# Minibinder variants against Aquifex aeolicus RlpA

The target was the probable endolytic peptidoglycan transglycosylase RlpA from Aquifex aeolicus.

Target sequence: CSVKTSYKEKGRVYNGKCPEYAKVWVHYCPTKYAYTDRYQHLSKVKIVNPRNGKSVKISLRLNKKVRGICLPKRLKKYLGKPFLGKVYLLRCGENGVKKCPKYIRGYASWYGGKFHGRKTASGIRFNQHEYYAAHRYLPFGTLLEVKNLKNGRKVIVKVVDRGPYVRGRHLDLSYAAAKKLGMIRDGVIPFEAKVLRCGY

Starting binder sequence: DEKFSSEEYDRWFQHLLRKMSDFADDPKTRKLFKRLKKVYRRFLKNGDKITKEDEKEFSNIYLRFMKLYR

Modelled complex:
Amino acid sequence: CSVKTSYKEKGRVYNGKCPEYAKVWVHYCPTKYAYTDRYQHLSKVKIVNPRNGKSVKISLRLNKKVRGICLPKRLKKYLGKPFLGKVYLLRCGENGVKKCPKYIRGYASWYGGKFHGRKTASGIRFNQHEYYAAHRYLPFGTLLEVKNLKNGRKVIVKVVDRGPYVRGRHLDLSYAAAKKLGMIRDGVIPFEAKVLRCGY
Amino acid sequence: DEKFSSEEYDRWFQHLLRKMSDFADDPKTRKLFKRLKKVYRRFLKNGDKITKEDEKEFSNIYLRFMKLYR
Repeated sequence: CSVKTSYKEKGRVYNGKCPEYAKVWVHYCPTKYAYTDRYQHLSKVKIVNPRNGKSVKISLRLNKKVRGICLPKRLKKYLGKPFLGKVYLLRCGENGVKKCPKYIRGYASWYGGKFHGRKTASGIRFNQHEYYAAHRYLPFGTLLEVKNLKNGRKVIVKVVDRGPYVRGRHLDLSYAAAKKLGMIRDGVIPFEAKVLRCGY
Repeated sequence: DEKFSSEEYDRWFQHLLRKMSDFADDPKTRKLFKRLKKVYRRFLKNGDKITKEDEKEFSNIYLRFMKLYR
């Protein structure tokens, strides 16, 4: 199911997976890093075990197959047996973005070609035939309805990558998205985008 | 005009260096990679500050890299 056919959450702005406070089941895994299904990738939290008052500040890696928070096993001796933790948000995601703006504006370019099949900043392999975008700071998974201001055409894209890294450019689009917008020959177009969903 | 923080530039340097490493078998990319490393070394030496000259160089390197593979 492509982004263009599966945006049934359309029109809603998600404030992401960054609750300020939550009670979350905490358990342990034989892993180097902490993992969670509850927070944006690389969110930082304070986790308190209410039974003994001990706490840790730690960054969490998103893994949708983990239930709750899974900490490195080495922390069990300090924090105690698995527990329902009080979890306080310190930073939402790698860039601290808790809420997306409703709209973004600027100039968009596109990319494809030899980038097809390469890992993006989000870890997803770039598919130039999907409706993907790069943005400097919006959370990965953000859905944008992009309007080409030269011709009024629209496309829905998912932020999966970082960039562009040049002044005056604010969004890079996959080949398929750029083709849908009628911008291949233009190369760079003015755009407005509505944020349909903020992050994962 | 946009102002970018030292932390933003540091993240951008790291991401672009890693992205270029995926194309390390191409001599044109290796040349751009060496140029980017020089700019990054100056950035670090200047206390995580980028000069106007190096800001232009960073943008030029980025645009050439993207053009090679777009």

All structures and binding outcomes described here were computed, and none was measured in an experiment.

## 1. D22E/R70L

In the starting binder, D22 on helix 1 made a backbone hydrogen bond with target R118, and the C-terminal R70 lay against target W110 and Y111. The variant ranked far worse, so the start remained the parent sequence, the design on which further swaps were made.

E22 kept the backbone bond, but L70 only grazed target G112, G113 and K114. Arginine can lie flat on aromatic rings, and losing that contact was the likelier cost, although the swaps were not separated.

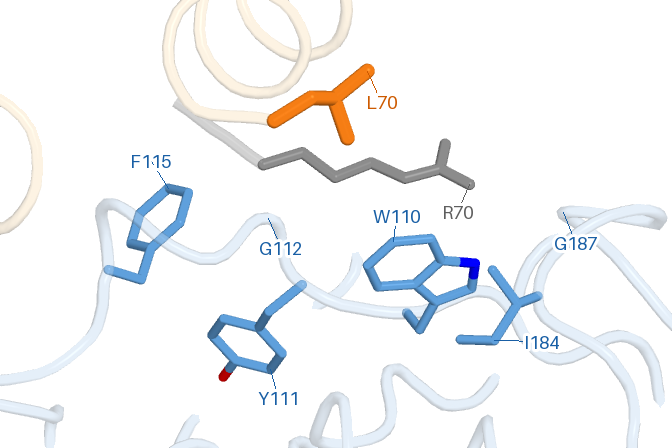
R70L near target W110, Y111 and G112, with the old side chain in gray, the new one in orange and target residues in blue. Only one of the repeated predictions is pictured each time, with dashes for its possible hydrogen bonds; a bond that most other predictions lack is treated as absent in the text.

## 2. W12L/H15V

Both swaps fell on helix 1, where W12 rested on target R136 and Y165, and H15 touched target A121, R162 and Y165, hydrogen bonding to the last. Predicted affinity decreased sharply, and neither swap was kept.

The binder could not be placed reliably, leaving no new contacts to read. Two smaller aliphatic side chains probably covered target Y165 too poorly.

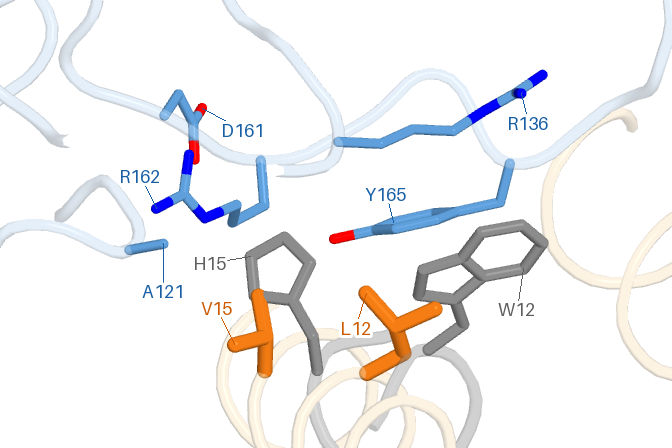
W12L/H15V beside target A121, R136, R162 and Y165.

## 3. E2I/Y62K

Near the binder's N-terminus, E2 formed a salt bridge with target R136 and hydrogen bonds with target R167 and H170. On helix 3, Y62 covered target P164, Y165 and V166 and hydrogen bonded to target D172. The pair was predicted to be very harmful and was dropped.

No trustworthy binding arrangement emerged. Removing the salt bridge, placing a charge against a largely nonpolar patch, or both could have been responsible.

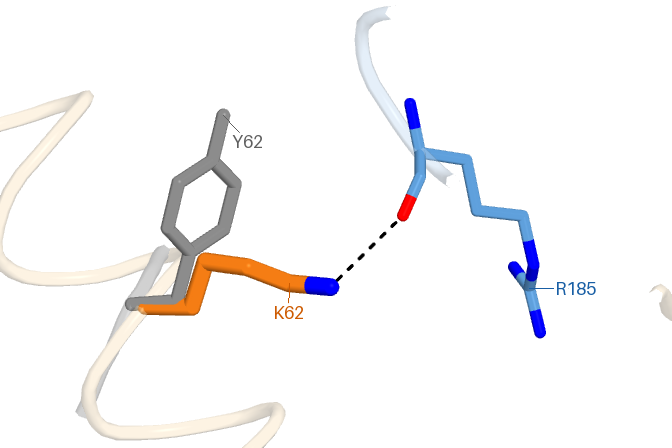
Y62K and target R185, with the old binder laid onto the new pose.

## 4. H15M/Y69L

This variant replaced binder H15, a hydrogen bond partner of target Y165, and Y69 at the end of helix 3, which leaned on target K114 and F115 and bonded to the K114 backbone. It ranked worse, leaving the parent sequence unchanged.

M15 still touched target R162 and Y165 but made no hydrogen bond. L69 formed backbone bonds with target G112, G113 and K114, while binder F65 and M66 came away from target F115. Either site could have contributed to the decline.

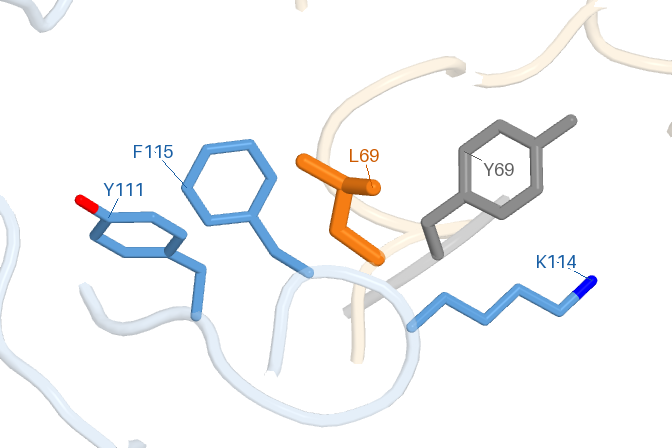
Y69L alongside target Y111, K114 and F115.

## 5. Y62A

A single swap removed the helix 3 ring that lay across target P164, Y165 and V166, along with its hydrogen bond to target D172. Predicted affinity increased slightly, and Y62A entered the parent sequence.

A62 touched only target Y165. Elsewhere, binder L16 reached that same ring, F4 moved from target R136 to Y137, and S59 bonded to the target R167 backbone, though binder E2 lost hydrogen bonds. The small side chain may have let its neighbours settle enough to repay the lost contacts.

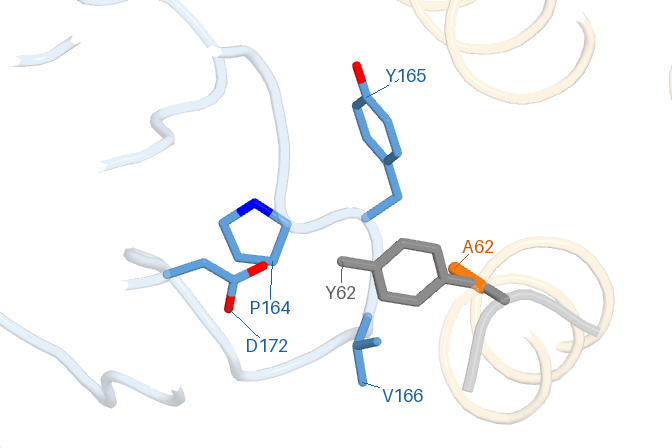
Y62A facing target P164, Y165, V166 and D172.

## 6. S5V/S59Y

Binder S5, in the N-terminal loop, had no lasting target contact. S59 on helix 3 sat against target V166 and R167 and hydrogen bonded to the R167 backbone. The variant ranked far below the parent sequence and was set aside.

V5 also stayed clear of the target. Y59 touched target Y165 and R167 without the hydrogen bond, and the binder shifted. Tyrosine was probably too bulky for a position so close to the target backbone.

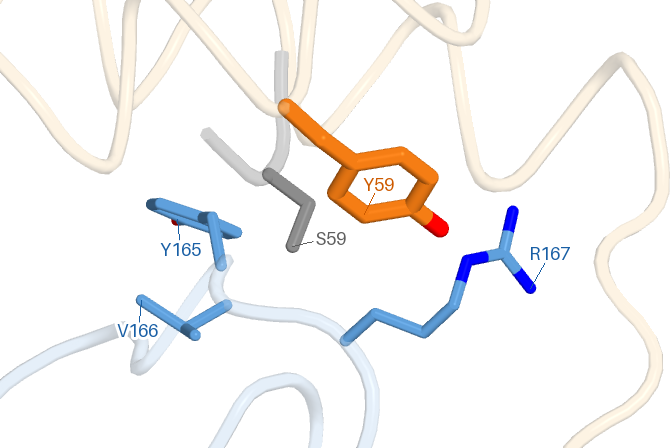
S59Y next to target Y165, V166 and R167.

## 7. H15D/M66K

Before these swaps, binder H15 contacted target A121, R162 and Y165, and M66 on helix 3 lay against target Y111 and F115. The combination was predicted to be harmful and was not carried forward.

D15 preserved the hydrogen bond to target Y165 but sat near the like-charged target D161. K66 bonded to target S109 and formed a salt bridge with target D172, while approaching the positive target R169. Binder R70 lost its hold on target W110. The new polar contacts may not have made up for the looser C-terminal packing.

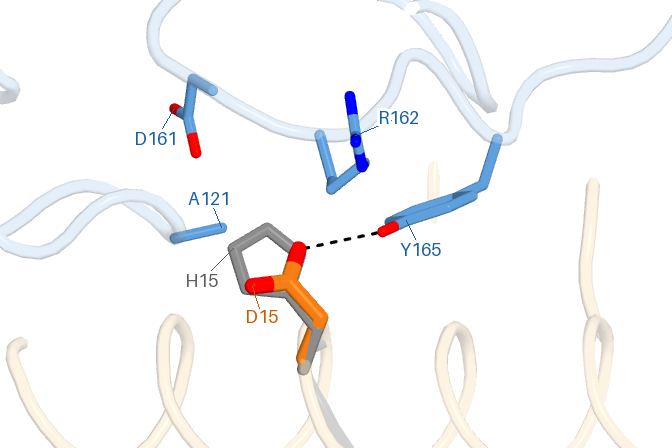
H15D among target A121, D161, R162 and Y165.

## 8. W12V/H15R

Binder W12 and H15 both bordered target Y165, with W12 also touching target R136 and H15 target R162. Replacing them with valine and arginine caused a large decrease in predicted affinity, so the parent sequence stood.

The modelled complex was too uncertain to interpret. Valine offers much less surface than tryptophan, and arginine at position 15 might have been repelled by target R162.

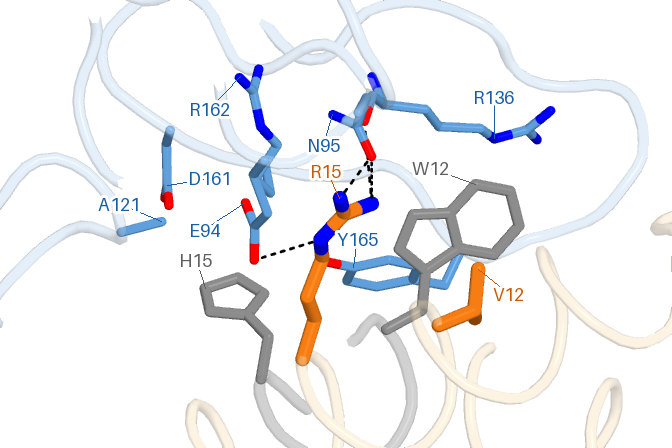
W12V/H15R with target R136, D161, R162 and Y165.

## 9. W12V/H15Y

The same two binder residues flanking target Y165 were swapped again, this time with tyrosine at position 15. This variant also ranked far worse and was discarded.

Again, the binder had no dependable placement. Every variant that had put an aliphatic residue at position 12 ended this way, suggesting a need for an aromatic ring there, although each had also changed position 15.

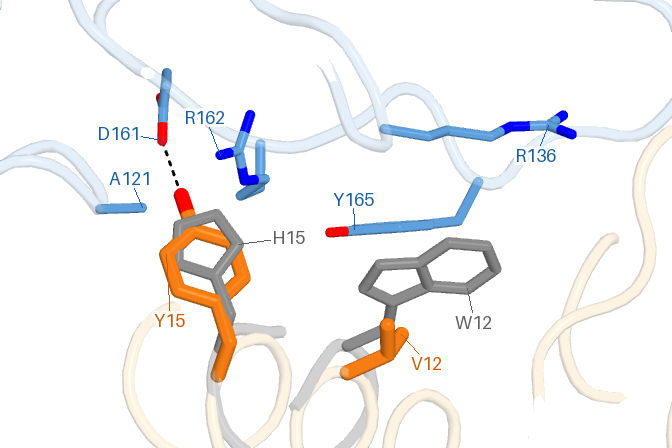
W12V/H15Y near target A121, R136, R162 and Y165.

## 10. R11S/W12F

On helix 1, R11 hydrogen bonded to target E94 and N95 while lying near the positive target R91, and W12 spanned target R136 and Y165. The swaps were predicted to be harmless, ranking about level with the parent sequence, which was retained.

S11 bonded to target E94, and F12 kept both of tryptophan's packing partners, although binder H15 lost contact with target Y165. A smaller aromatic ring appeared to be enough at position 12.

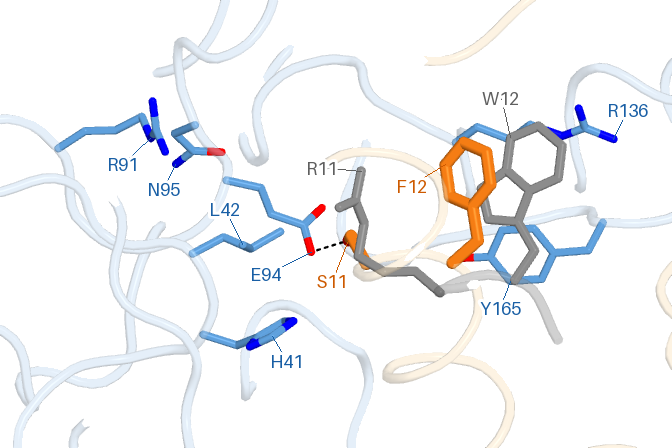
R11S/W12F with target R91, E94, N95, R136 and Y165.

## 11. R70Y

In the parent sequence, the terminal R70 rested on target W110 and hydrogen bonded to the backbones of target W110, G113 and G187. Swapping it alone was predicted to be very harmful, and arginine stayed.

Y70 touched target W110, G112 and G113 and bonded to target G113 and Q128, but no longer to G187. These contacts did not readily explain so large a drop. Arginine's charge or flexible reach may have supplied something that a ring could not.

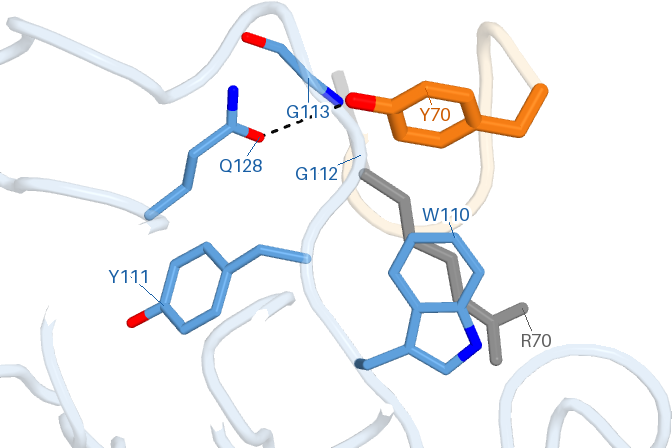
R70Y by target W110, G112, G113 and Q128, with the old binder superimposed on the new pose.

## 12. A62L/Y69I

Both positions lay on helix 3, with A62 against target Y165 and Y69 against target K114 and F115. Predicted affinity decreased steeply, and both swaps were rejected.

No reliable complex was obtained. Size alone was an unlikely cause, since tyrosine had fitted at position 62. Leucine's branched shape may have fitted poorly there, or the beta-branched isoleucine may have disturbed the end of the helix.

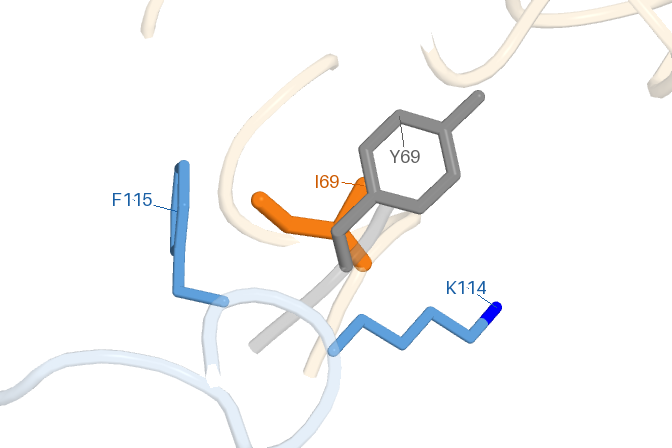
Y69I beside target K114 and F115.

## 13. R11E/H15D

Two acidic residues went into helix 1. They replaced R11, which contacted target E94 and N95 close to target R91, and H15, which touched target A121, R162 and Y165. The variant ranked better and became the parent sequence, now carrying R11E/H15D/Y62A.

E11 had no persistent contact, and D15 hydrogen bonded to target Y165 despite the nearby target D161. The binder shifted, and its W12 gained a bond to the target R136 backbone. Added negative charge may have suited this arginine-rich surface, but neither swap could be credited alone. The result also pointed to M66K as the likelier problem in variant 7.

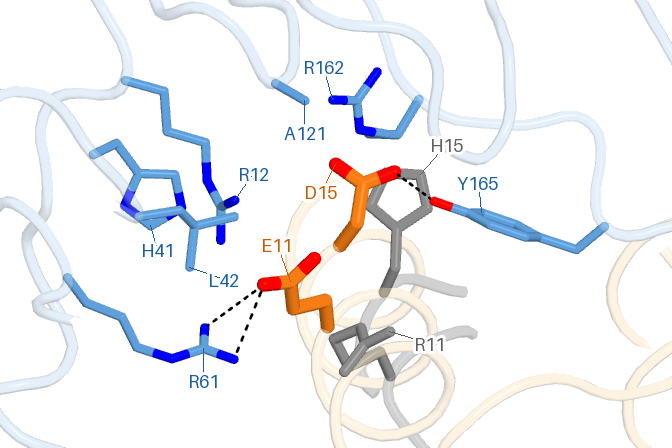
R11E/H15D with target H41, L42, R61, R162 and Y165.

## 14. R18T/R70I

This variant removed two binder arginines: R18 on helix 1, which bonded to the target K119 backbone, and R70, which lay on target W110 and Y111. It ranked far worse and went no further.

T18 only brushed target Y78, and I70 had little contact with target W110, G112 and K114. The binder moved, with its M66 leaving target Y111 and F115. The decline matched the earlier replacements of R70, though losing R18 may have added to it.

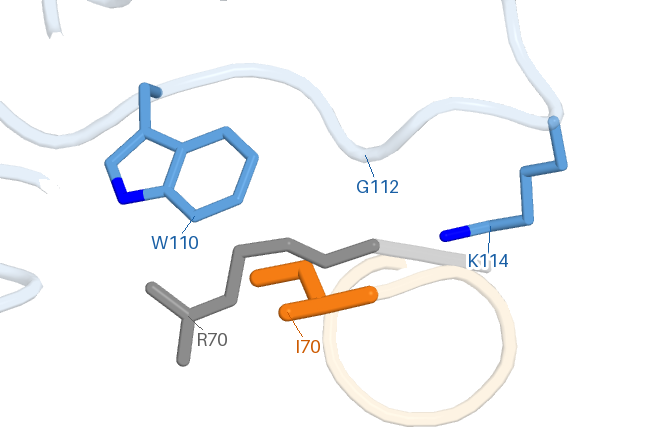
R70I near target W110, G112 and K114, with the old binder overlaid on the new pose.

## 15. E11R/W12F

Binder E11, which had no stable partner, reverted to arginine. Phenylalanine replaced W12, which touched target R136 and Y165 and bonded to the R136 backbone. Predicted affinity was essentially unchanged, and the parent sequence was kept.

In a shifted pose, R11 bonded to target N95 and binder E2 formed a salt bridge with target R136. F12 preserved the packing but lacked the ring nitrogen needed for the hydrogen bond. Neither that bond nor E11 seemed essential, unless the swaps offset each other.

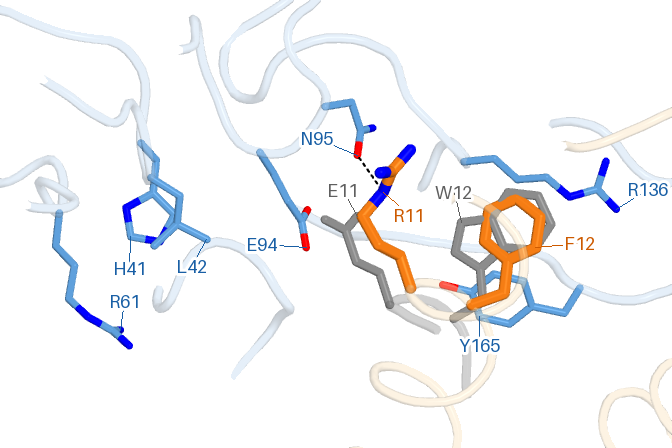
E11R/W12F alongside target E94, N95, R136 and Y165.

## 16. W12F/Y69L

Here the swap of binder W12, which lay on target R136 and Y165, was paired with one at Y69, which lay on target K114 and F115. Together they were predicted to be slightly helpful, and both joined the parent sequence.

F12 and L69 kept those partners, and L69 added backbone bonds with target G113 and K114. Binder K19 gained contacts with target F115 and R162, while binder F65 and M66 lost target F115. The helix end may have seated better, though Y69L was not tested alone. In hindsight, H15M looked the more suspect swap in variant 4.

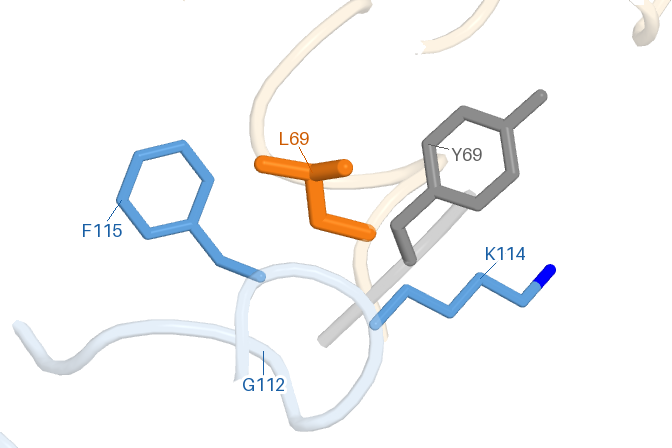
Y69L next to target G112, K114 and F115.

## 17. E7L/K19H

On helix 1, E7 had no consistent target contact, whereas K19 lay along target F115, formed a salt bridge with target D161 and bonded to the target R162 backbone. The variant ranked far worse, and neither swap was adopted.

H19 still touched target F115 but made only a hydrogen bond to target D161. L7 met target Y33 and S59, outside the usual site, and binder F23 lost target F115. The missing salt bridge was a plausible cause, as was the new leucine drawing the N-terminal end elsewhere.

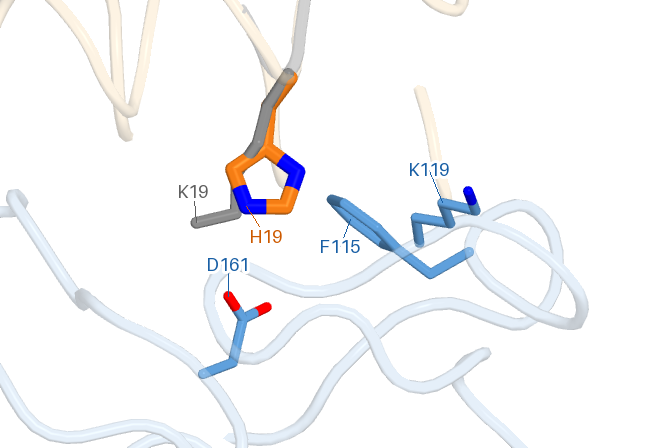
K19H with target F115, K119 and D161, with the old binder laid onto the new pose.

## The best-ranked design and what the predictions favored

Variant 16 was the best overall. It carried R11E/W12F/H15D/Y62A/Y69L, ranked far better than the start and had a confidently predicted interface.

Final binder sequence: DEKFSSEEYDEFFQDLLRKMSDFADDPKTRKLFKRLKKVYRRFLKNGDKITKEDEKEFSNIALRFMKLLR

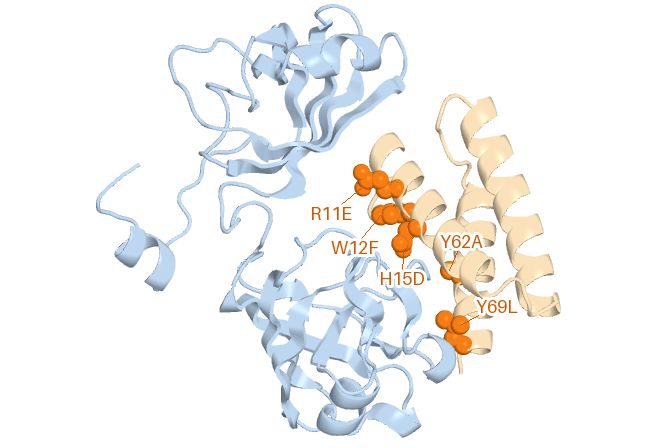
The whole final complex, with the target in pale blue, the binder in pale orange and side chains that differ from the start as orange spheres.

The predictions favored a binder that surrounded target Y165, here with F12, D15, L16, F58 and A62. Position 12 appeared to need an aromatic ring, either tryptophan or phenylalanine. Position 15 suited aspartate or histidine, both able to hydrogen bond to target Y165. On helix 3, alanine was slightly preferred to tyrosine at position 62, and a small serine at 59 could bond to the target R167 backbone.

A second patch centered on target K114 and F115, which met the hydrophobic binder residues F23 and L69. Nearby, the predictions favored keeping binder K19 opposite target D161 and, most clearly, binder R70 against target W110. Position 11 was permissive, appearing as arginine, serine or glutamate in well-ranked designs.

The predictions argued against replacing binder R70. They also disfavored variants with aliphatic residues at position 12, histidine at 19, tyrosine at 59, lysine or leucine at 62, or lysine at 66, although each of those was seen only alongside a second swap.